Engineer: The target is a DUF2147 domain-containing protein from Bacteroidota: MKAVSILVLLLATFTLQAQDIFGKWKTIDDNTGKPRSVVEIYEKDGKAYGKILKLFREPGEDPDPICDECTDYRKNQRVIGMTIITDMVRDGDEWEDGEILDPENGKVYDCKLWVEDGKLKVRGYVAFFFRTQTWLPYTGE

The starting design is a 68-residue minibinder: NIEEEIAEIIQIIIDFPEFEAFFPGNGGAGASEEEREEERREEEINLRRLYALLERLEELLEELAAQQ

The two are predicted to dock like this:
């Protein structure tokens, strides 16, 4: 009884932890270590997208900024509600071949996403240079 | 051709600082030891790639000069 029950529980928890980039994630300000934004990752037509739901603003910052430096359909649109991660394609345990926008300067970078230890890994590229950010689960509203 | 490759390399070098400003990694305030170590590994890889890119650029400039 005990050995079989423990094995079933371990297998169930093991399979439930894999490969879920979908949901709400909070991004971290490098300088303060505090949350900066909330991004929701969702699937549409077989691809993954990421939308800014919320910005954590400091006193004196614009509470409702626009992307005035964007050069595409996002130009002069509100950053809150903007889709900044686009066209991600699943490749095994990772999502790749998509892009991420920096709404402060309008620049777009190639992007890769995966989940590691319950955290979202977001890797950006310029050519073959790369850097990885870690976004944390967001359980608020 | 050589001139196109030189131009591509130069553009990468110009773009890199702005990319680093957007993607500084998780080595800042509040980062775990594990995250700091990951950032260091990525910085080392990127630095080695930058040196290789600069070496390639030097070779191409010499080849271009030799065609004159």
């Amino acid at each position: 009884m005990k050995a079989v029950s423990i094995l079933v529980l371990l297998l169930a928890t093991f399979t439930l932890q894999a490969q879920d980039i979908f949901g709400k994630w909070k991004t971290i300000d490098d300088n303060t270590g505090k949350p900066r934004s909330v991004v929701e990752i969702y699937e549409k037509d077989g691809k993954a997208y990421g939308k800014i739901l919320k910005l954590f603003r400091e006193p004196g910052e614009d509470p409702d900024p626009i992307c005035d430096e964007c050069t595409d359909y996002r130009k002069n649109q509100r950053v809150i509600g903007m889709t900044i991660i686009t066209d991600m394609v699943r490749d095994g345990d990772e999502w790749e071949d998509g892009e991420i926008l920096d709404p402060e300067n309008g620049k777009v970078y190639d992007c890769k996403l995966w989940v590691e230890d319950g955290k979202l890994k977001v890797r950006g590229y310029v050519a073959f240079f790369f850097r990885t950010q870690t976004w944390l689960p967001y359980t608020g509203e | 051709n050589i001139e196109e490759e030189i131009a591509e390399i130069i553009q990468i070098i110009i773009d890199f600082p702005e990319f680093e400003a957007f993607f500084p990694g998780n080595g800042g305030a509040g980062a775990s030891e594990e995250e700091r170590e990951e950032e260091r590994r990525e910085e080392e890889i990127n630095l080695r790639r930058l040196y290789a890119l600069l070496e390639r650029l030097e070779e191409l400039l010499e080849e271009l000069a030799a065609q004159q």

How does it sit?

Analyst: Two helices and their connecting loop lie against the target's strands and loops. Binder Phe19, Phe22 and Phe23 cover a patch around target Ile100, Tyr109 and Gly124, while both helices gather around target Phe128, Phe129 and Phe130. Binder glutamates pair with target Lys107, Lys121, Arg123 and Arg131. Every structure and effect on binding here is computed, not measured.

Engineer: In the first round, is Ala29 to Thr harmful or helpful?

Analyst: Neither, by prediction, so the starting design remains the parent, the best design so far. In the binder's loop, Ala29 makes a backbone hydrogen bond with target Asp30 and rests on target Thr32. Threonine only grazes target Gly33, which suggests those contacts are dispensable.

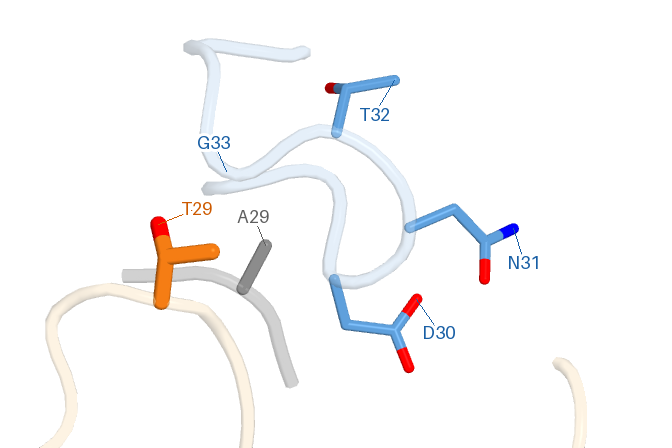
Ala29 to Thr near target Asp30, Thr32 and Gly33, with the old side chain gray, the new one orange and target residues blue. Throughout, dashed lines are the polar contacts of just the one model drawn; the text counts only contacts that most of the models share.

Engineer: Does Glu38 to Trp favour or disfavour binding?

Analyst: It disfavours predicted binding. Glu38, on the binder's second helix, forms a salt bridge with target Lys121. Tryptophan cannot pair with that charge and hardly reaches target Arg123, so it probably gives up a useful interaction for little return.

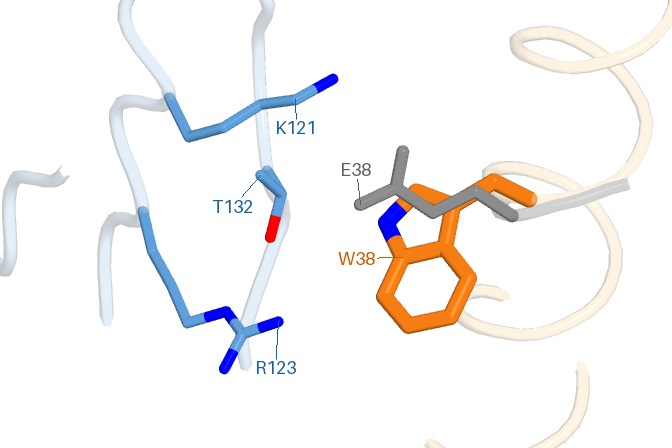
Glu38 to Trp beside target Lys121, Arg123 and Thr132.

Engineer: Are Pro24 to Gln and Ala29 to Pro together tolerated without loss of affinity?

Analyst: Yes, and predicted affinity even improves, making this the parent. Binder Pro24 lies against target Asp30 and bonds through its backbone to target Arg131, whereas glutamine only brushes them. The binder's new Pro29 gives up the backbone bond to target Asp30 and rests on target Thr32 and Gly33. Moving the proline may set a better loop shape, but the contacts don't explain the gain, and neither swap can be credited alone.

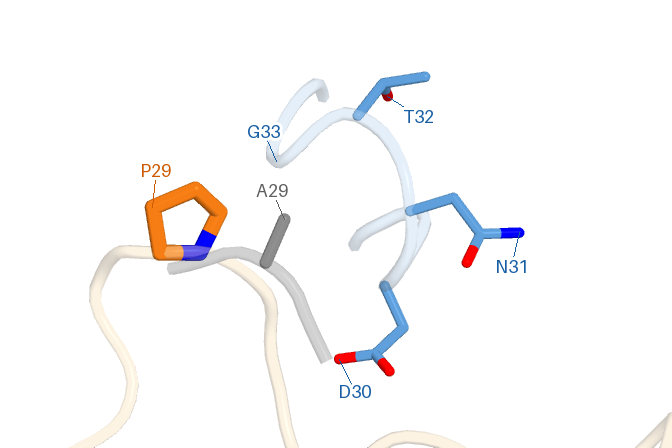
Ala29 to Pro beside target Asp30, Asn31, Thr32 and Gly33.

Engineer: Is the variant with Glu38 to Trp and Glu42 to Ile a stronger binder?

Analyst: No, it's predicted to be weaker. On the binder's second helix, Glu42 pairs with target Arg123 and hydrogen bonds to both the backbone and side chain of target Thr132. Isoleucine keeps only the contact with target Phe130, and tryptophan again forfeits the bridge to target Lys121. Losing these polar links is the likely cost.

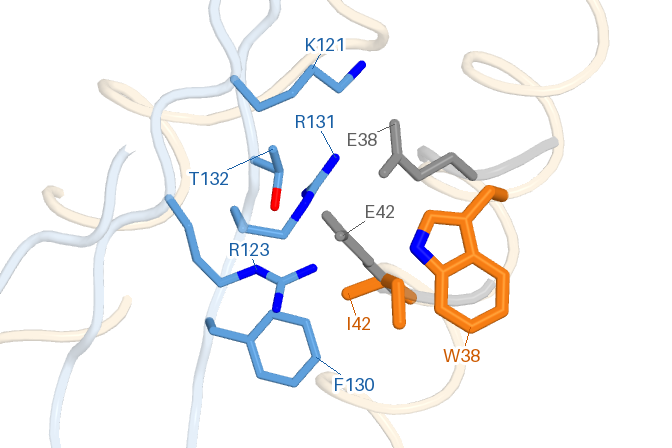
Glu38 to Trp and Glu42 to Ile near target Lys121, Arg123, Phe130 and Thr132.

Engineer: Does Pro17 to Leu make the binder less effective?

Analyst: No, it's modelled as more effective, and becomes the parent. Neither residue has a lasting contact with the target, and binder Ile12 and Phe19 even lose touch with target Phe129. The position lies in the binder's first helix, where proline interrupts backbone hydrogen bonding, so leucine may help by steadying that helix.

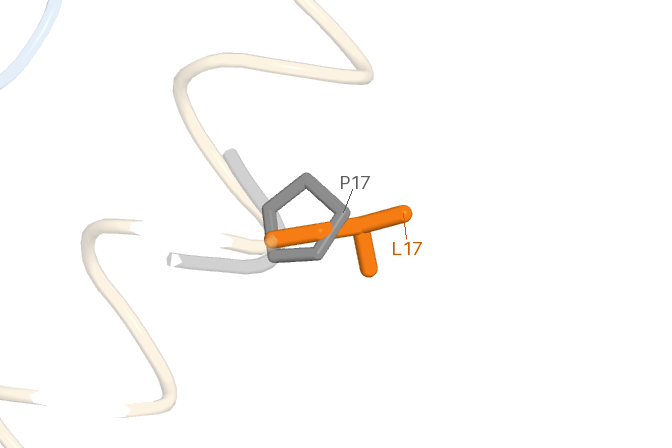
Pro17 to Leu, with no target residue close enough to draw.

Engineer: Do Phe16 to Trp and Phe19 to Trp make a better or a worse binder?

Analyst: A worse one, as computed. On the binder's first helix, Trp16 adds target Val126 and Phe130 to its Phe129 contact. Binder Trp19 keeps target Tyr109 and Gly124 and gains Ile100, but leaves Tyr125, Val126, Phe130 and Arg131. Binder Phe22 and Phe23 also shed contacts, so the larger rings may unsettle the aromatic cluster.

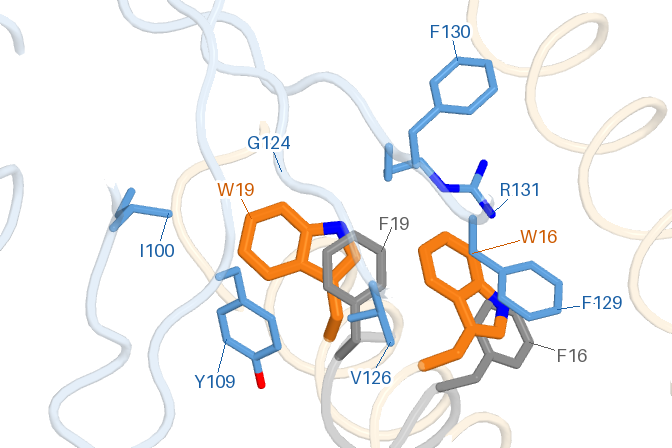
Phe16 to Trp and Phe19 to Trp among target Ile100, Tyr109, Val126, Phe129 and Phe130.

Engineer: Is Gly30 to Asn harmful or helpful?

Analyst: Neither, the prediction suggests, and the parent stays. Gly30 in the binder's loop has no regular partner, and asparagine merely skims target Gly33, apparently too lightly to matter.

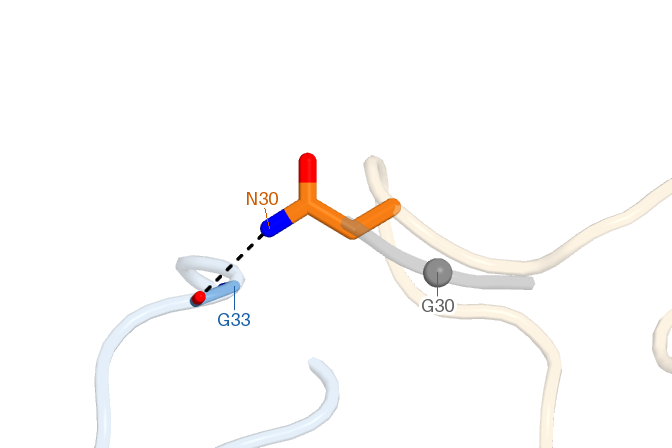
Gly30 to Asn near target Gly33, with the old binder laid onto the new pose.

Engineer: Comment on whether Phe19 to Tyr with Gln24 to Phe favours or disfavours binding.

Analyst: The pair disfavours binding in the model. Binder Tyr19 keeps most of the old contacts and adds a hydrogen bond to the backbone of target Gly124, though it loses target Tyr125. Binder Phe24 trades light polar contacts for target Trp135. Burying a hydroxyl or redirecting the loop could outweigh the new contacts, but the two effects can't be separated.

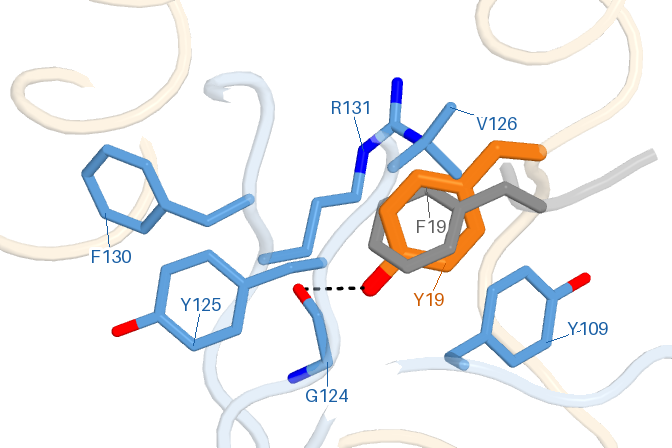
Phe19 to Tyr among target Tyr109, Gly124, Tyr125 and Phe130.

Engineer: Is Glu58 to Gln tolerated without loss of affinity?

Analyst: Yes, with predicted affinity about unchanged, so it isn't carried forward. This part of the binder's second helix doesn't engage the target with either residue, which may be why removing the charge matters little.

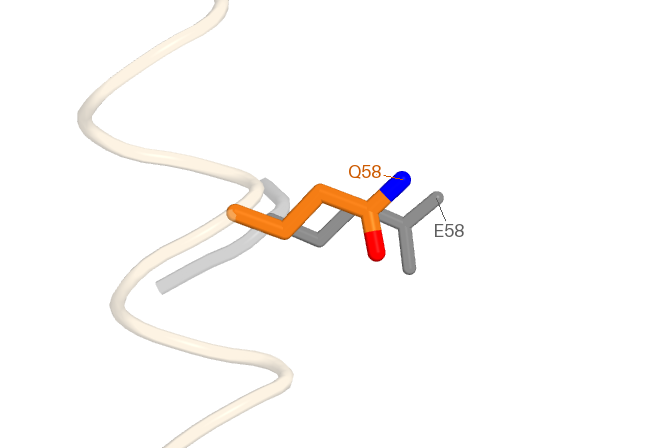
Glu58 to Gln, with no target residue near enough to show.

Engineer: Is the Gly27 to Arg variant a stronger binder?

Analyst: No, it's expected to bind about as well. In the binder's loop, Gly27 makes a backbone hydrogen bond to target Asp30. Arginine only grazes that aspartate, forming no salt bridge despite the opposite charge. A bridge appears between binder Glu39 and target Arg131, perhaps compensating.

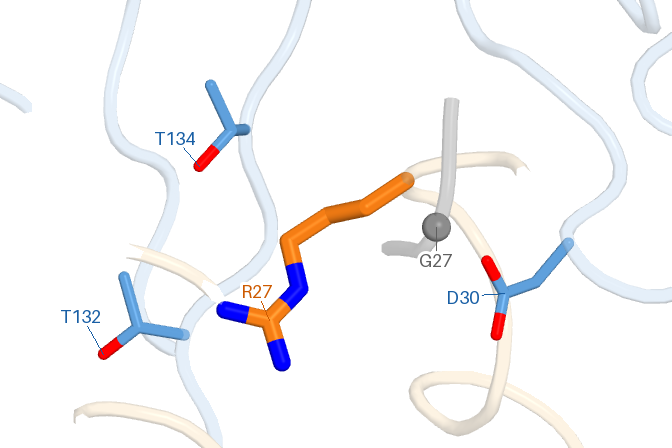
Gly27 to Arg near target Asp30, Thr132 and Thr134.

Engineer: Do Phe19 to Trp and Asn26 to Asp render the binder less effective?

Analyst: Yes, less effective by prediction. Binder Trp19 exchanges target Tyr125 for Phe129, and Asp26 in the binder's loop adds a hydrogen bond to target Thr134. However, binder Phe23 leaves target Ile100, and binder Glu42 lies less snugly against target Arg131 and Thr132. The bulkier ring may displace its neighbours, although the aspartate could contribute.

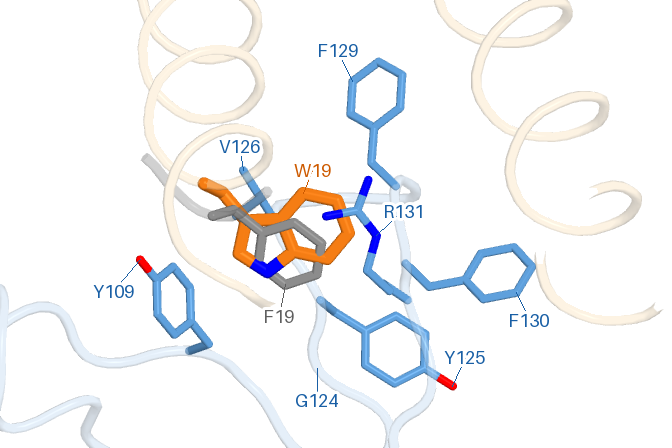
Phe19 to Trp among target Tyr109, Tyr125, Phe129 and Arg131.

Engineer: Does Ile45 to Thr turn this into a better or a worse binder?

Analyst: Neither; modelled binding stays comparable. Both side chains reach from the binder's second helix to target Phe130. Threonine is branched like isoleucine and seems to offer enough surface for that ring.

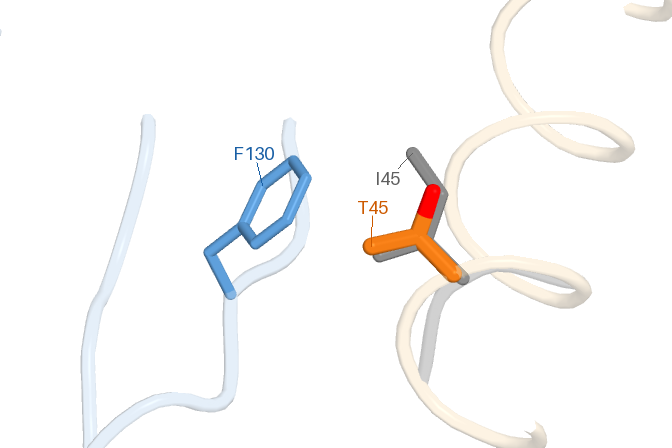
Ile45 to Thr beside target Phe130.

Engineer: Is Glu39 to Asp with Glu42 to Lys harmful or helpful?

Analyst: Harmful, with a large predicted loss. Binder Glu39 sits near the like charge of target Asp30, while aspartate pairs with target Arg131, which looks favourable. But binder Lys42 loses the links to target Arg123, Arg131 and Thr132, keeping only Phe130, and binder Glu38 parts from target Lys121. A positive charge facing this basic patch is the likeliest cause.

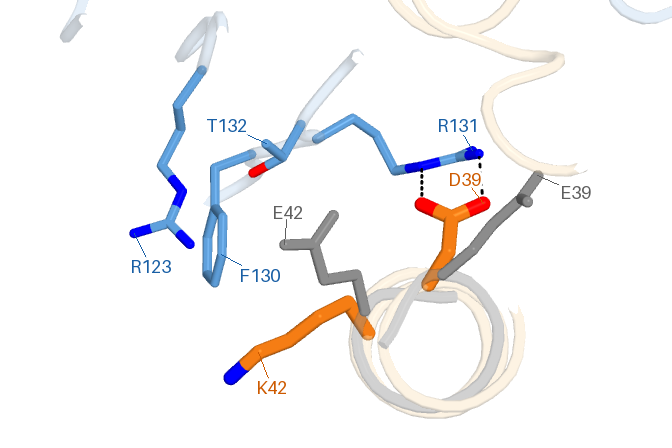
Glu39 to Asp and Glu42 to Lys near target Arg123, Phe130, Arg131 and Thr132.

Engineer: Does Glu35 to Leu favour or disfavour binding?

Analyst: It does neither, as computed. Glu35, on the binder's second helix, pairs with target Lys119 and rests against target Thr134. Leucine has only glancing contact with target Lys121 and Thr134, so this particular salt bridge appears expendable.

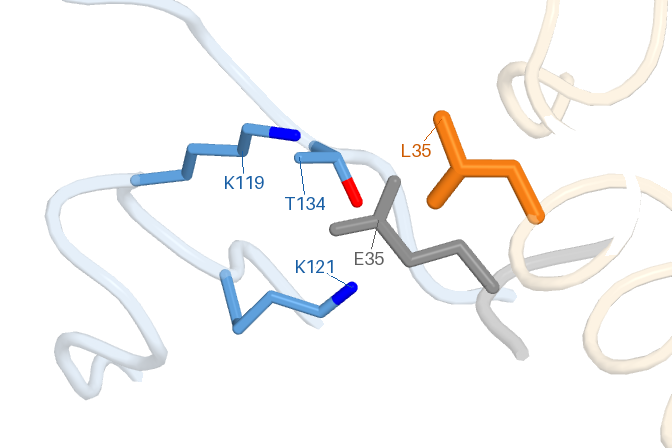
Glu35 to Leu near target Lys119, Lys121 and Thr134.

Engineer: Is Phe23 to Tyr tolerated without loss of affinity?

Analyst: Yes, expected affinity holds level, and the parent stays. Binder Phe23 nestles among target Ile100, Val122, Arg123, Gly124, Arg131 and Gln133. Tyrosine retains only Arg131 of these, but hydrogen bonds to the backbone of target Thr132, which may offset the lost packing.

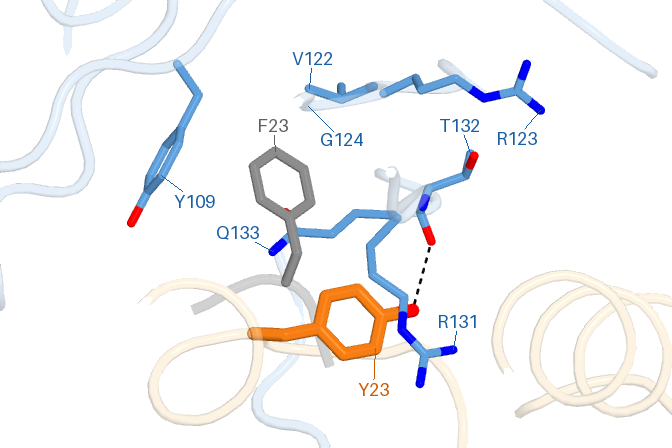
Phe23 to Tyr among target Val122, Gly124, Arg131 and Thr132.

Engineer: Is the variant with Glu38 to Asp and Glu42 to Phe a stronger binder?

Analyst: No, it's modelled as weaker. Binder Asp38 keeps its charge but no longer reaches target Lys121. Binder Phe42 meets target Phe130 without the polar links to target Arg123 and Thr132. Both reach and charge probably matter along this stretch.

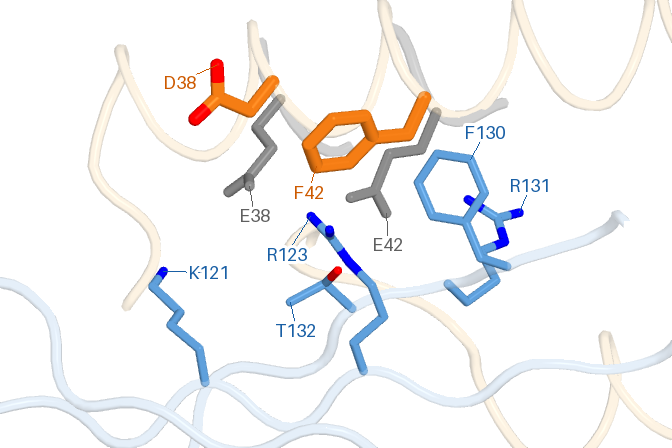
Glu38 to Asp and Glu42 to Phe near target Lys121, Arg123, Phe130 and Thr132.

Engineer: Does Phe16 to Val make the binder less effective?

Analyst: Yes, it's predicted to be less effective. Both residues touch target Phe129, so the partners alone don't explain the loss. Valine offers less surface than an aromatic ring and suits a helix less well, and either could count.

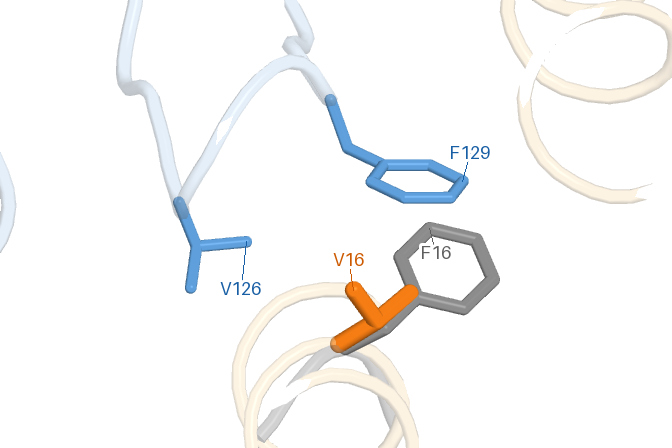
Phe16 to Val beside target Val126 and Phe129.

Engineer: Does Phe22 to Thr make a better or a worse binder?

Analyst: A better one by prediction, and it becomes the parent. At the end of the binder's first helix, Phe22 lies against target Ile100, Leu101, Asp102 and Tyr109, with a backbone bond to target Gln133. Threonine replaces all that with a hydrogen bond to target Tyr109. Binder Glu18 also settles against target Lys107, and binder Glu20 gains a backbone bond to target Arg131. A small polar residue may let the helix seat better at this partly polar edge, even though binder Phe19 and Phe23 give up some packing.

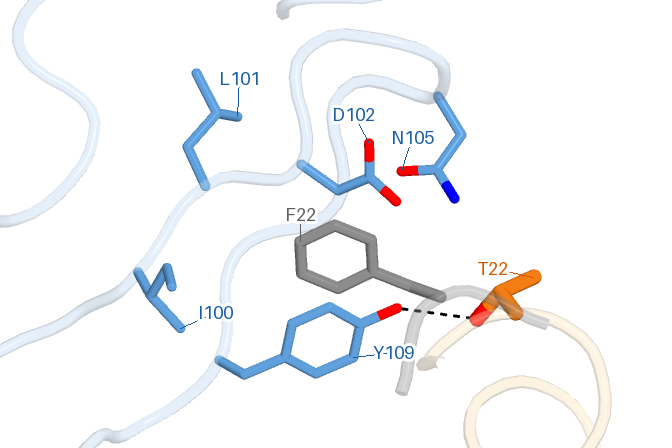
Phe22 to Thr near target Ile100, Asp102 and Tyr109.

Engineer: Is Glu35 to Asp harmful or helpful?

Analyst: Neither, as modelled, so the parent keeps glutamate. The shorter acid moves its salt bridge from target Lys119 to Lys121 and leaves target Thr134. As with leucine, the position seems permissive.

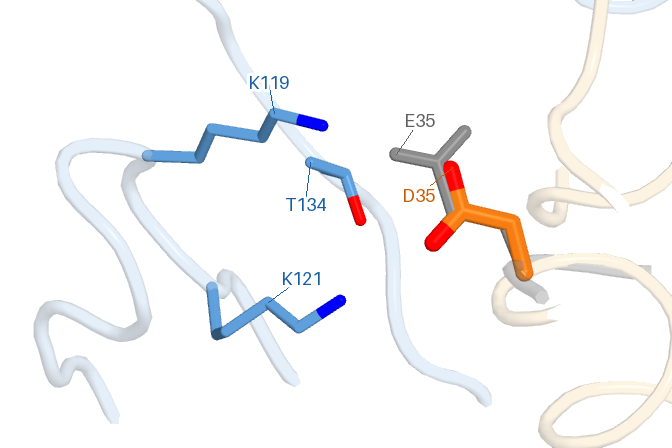
Glu35 to Asp near target Lys119, Lys121 and Thr134.

Engineer: Which design is best overall?

Analyst: The one carrying Pro17 to Leu, Phe22 to Thr, Pro24 to Gln and Ala29 to Pro: NIEEEIAEIIQIIIDFLEFEATFQGNGGPGASEEEREEERREEEINLRRLYALLERLEELLEELAAQQ

Its predicted binding is far better than the starting design's, and its interface is modelled with confidence.

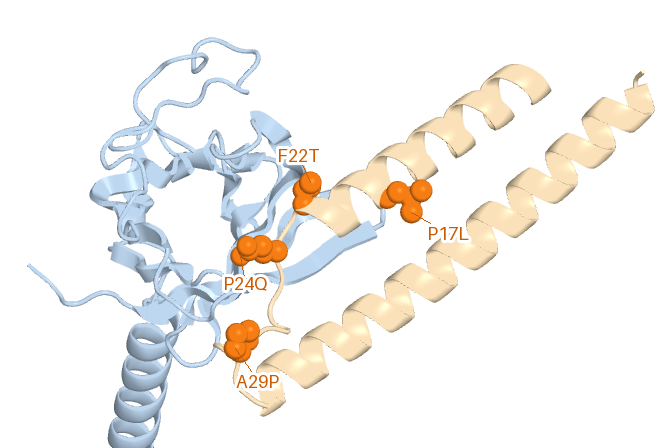
The final complex, with the target pale blue, the binder pale orange and side chains that differ from the start as orange spheres.

Engineer: What does this target want from a binder?

Analyst: The predictions favour hydrophobic cover for the target's phenylalanine-rich turn, beside long acidic side chains for its basic strand. Binder Phe16 meets target Phe129, while binder Phe19 spans target Tyr109, Val126 and Phe130. Binder Ile12, Ile45, Leu50 and Leu53 complete the cover, and binder Asn46 and Arg49 hydrogen bond to the turn's backbone. Binder Glu38 reaches target Lys121, and binder Glu42 links target Arg123 and Thr132.

Within the binder, they also favour helix-friendly leucine at 17, a small hydrogen-bonding residue at 22, and Gln24 together with Pro29. Positions 23, 27, 30, 35, 45 and 58 accept the swaps tried without clear gain.

They argue against valine at binder position 16, tryptophan at 38, enlarged rings at 16 and 19, a shortened acid at 38, and hydrophobic or especially positive residues at 42. Only the first two warnings rest on single swaps; the others are inferred from pairs. Extra contacts alone are a poor guide to predicted binding here, since several losing variants gain them and threonine at 22 does better with fewer.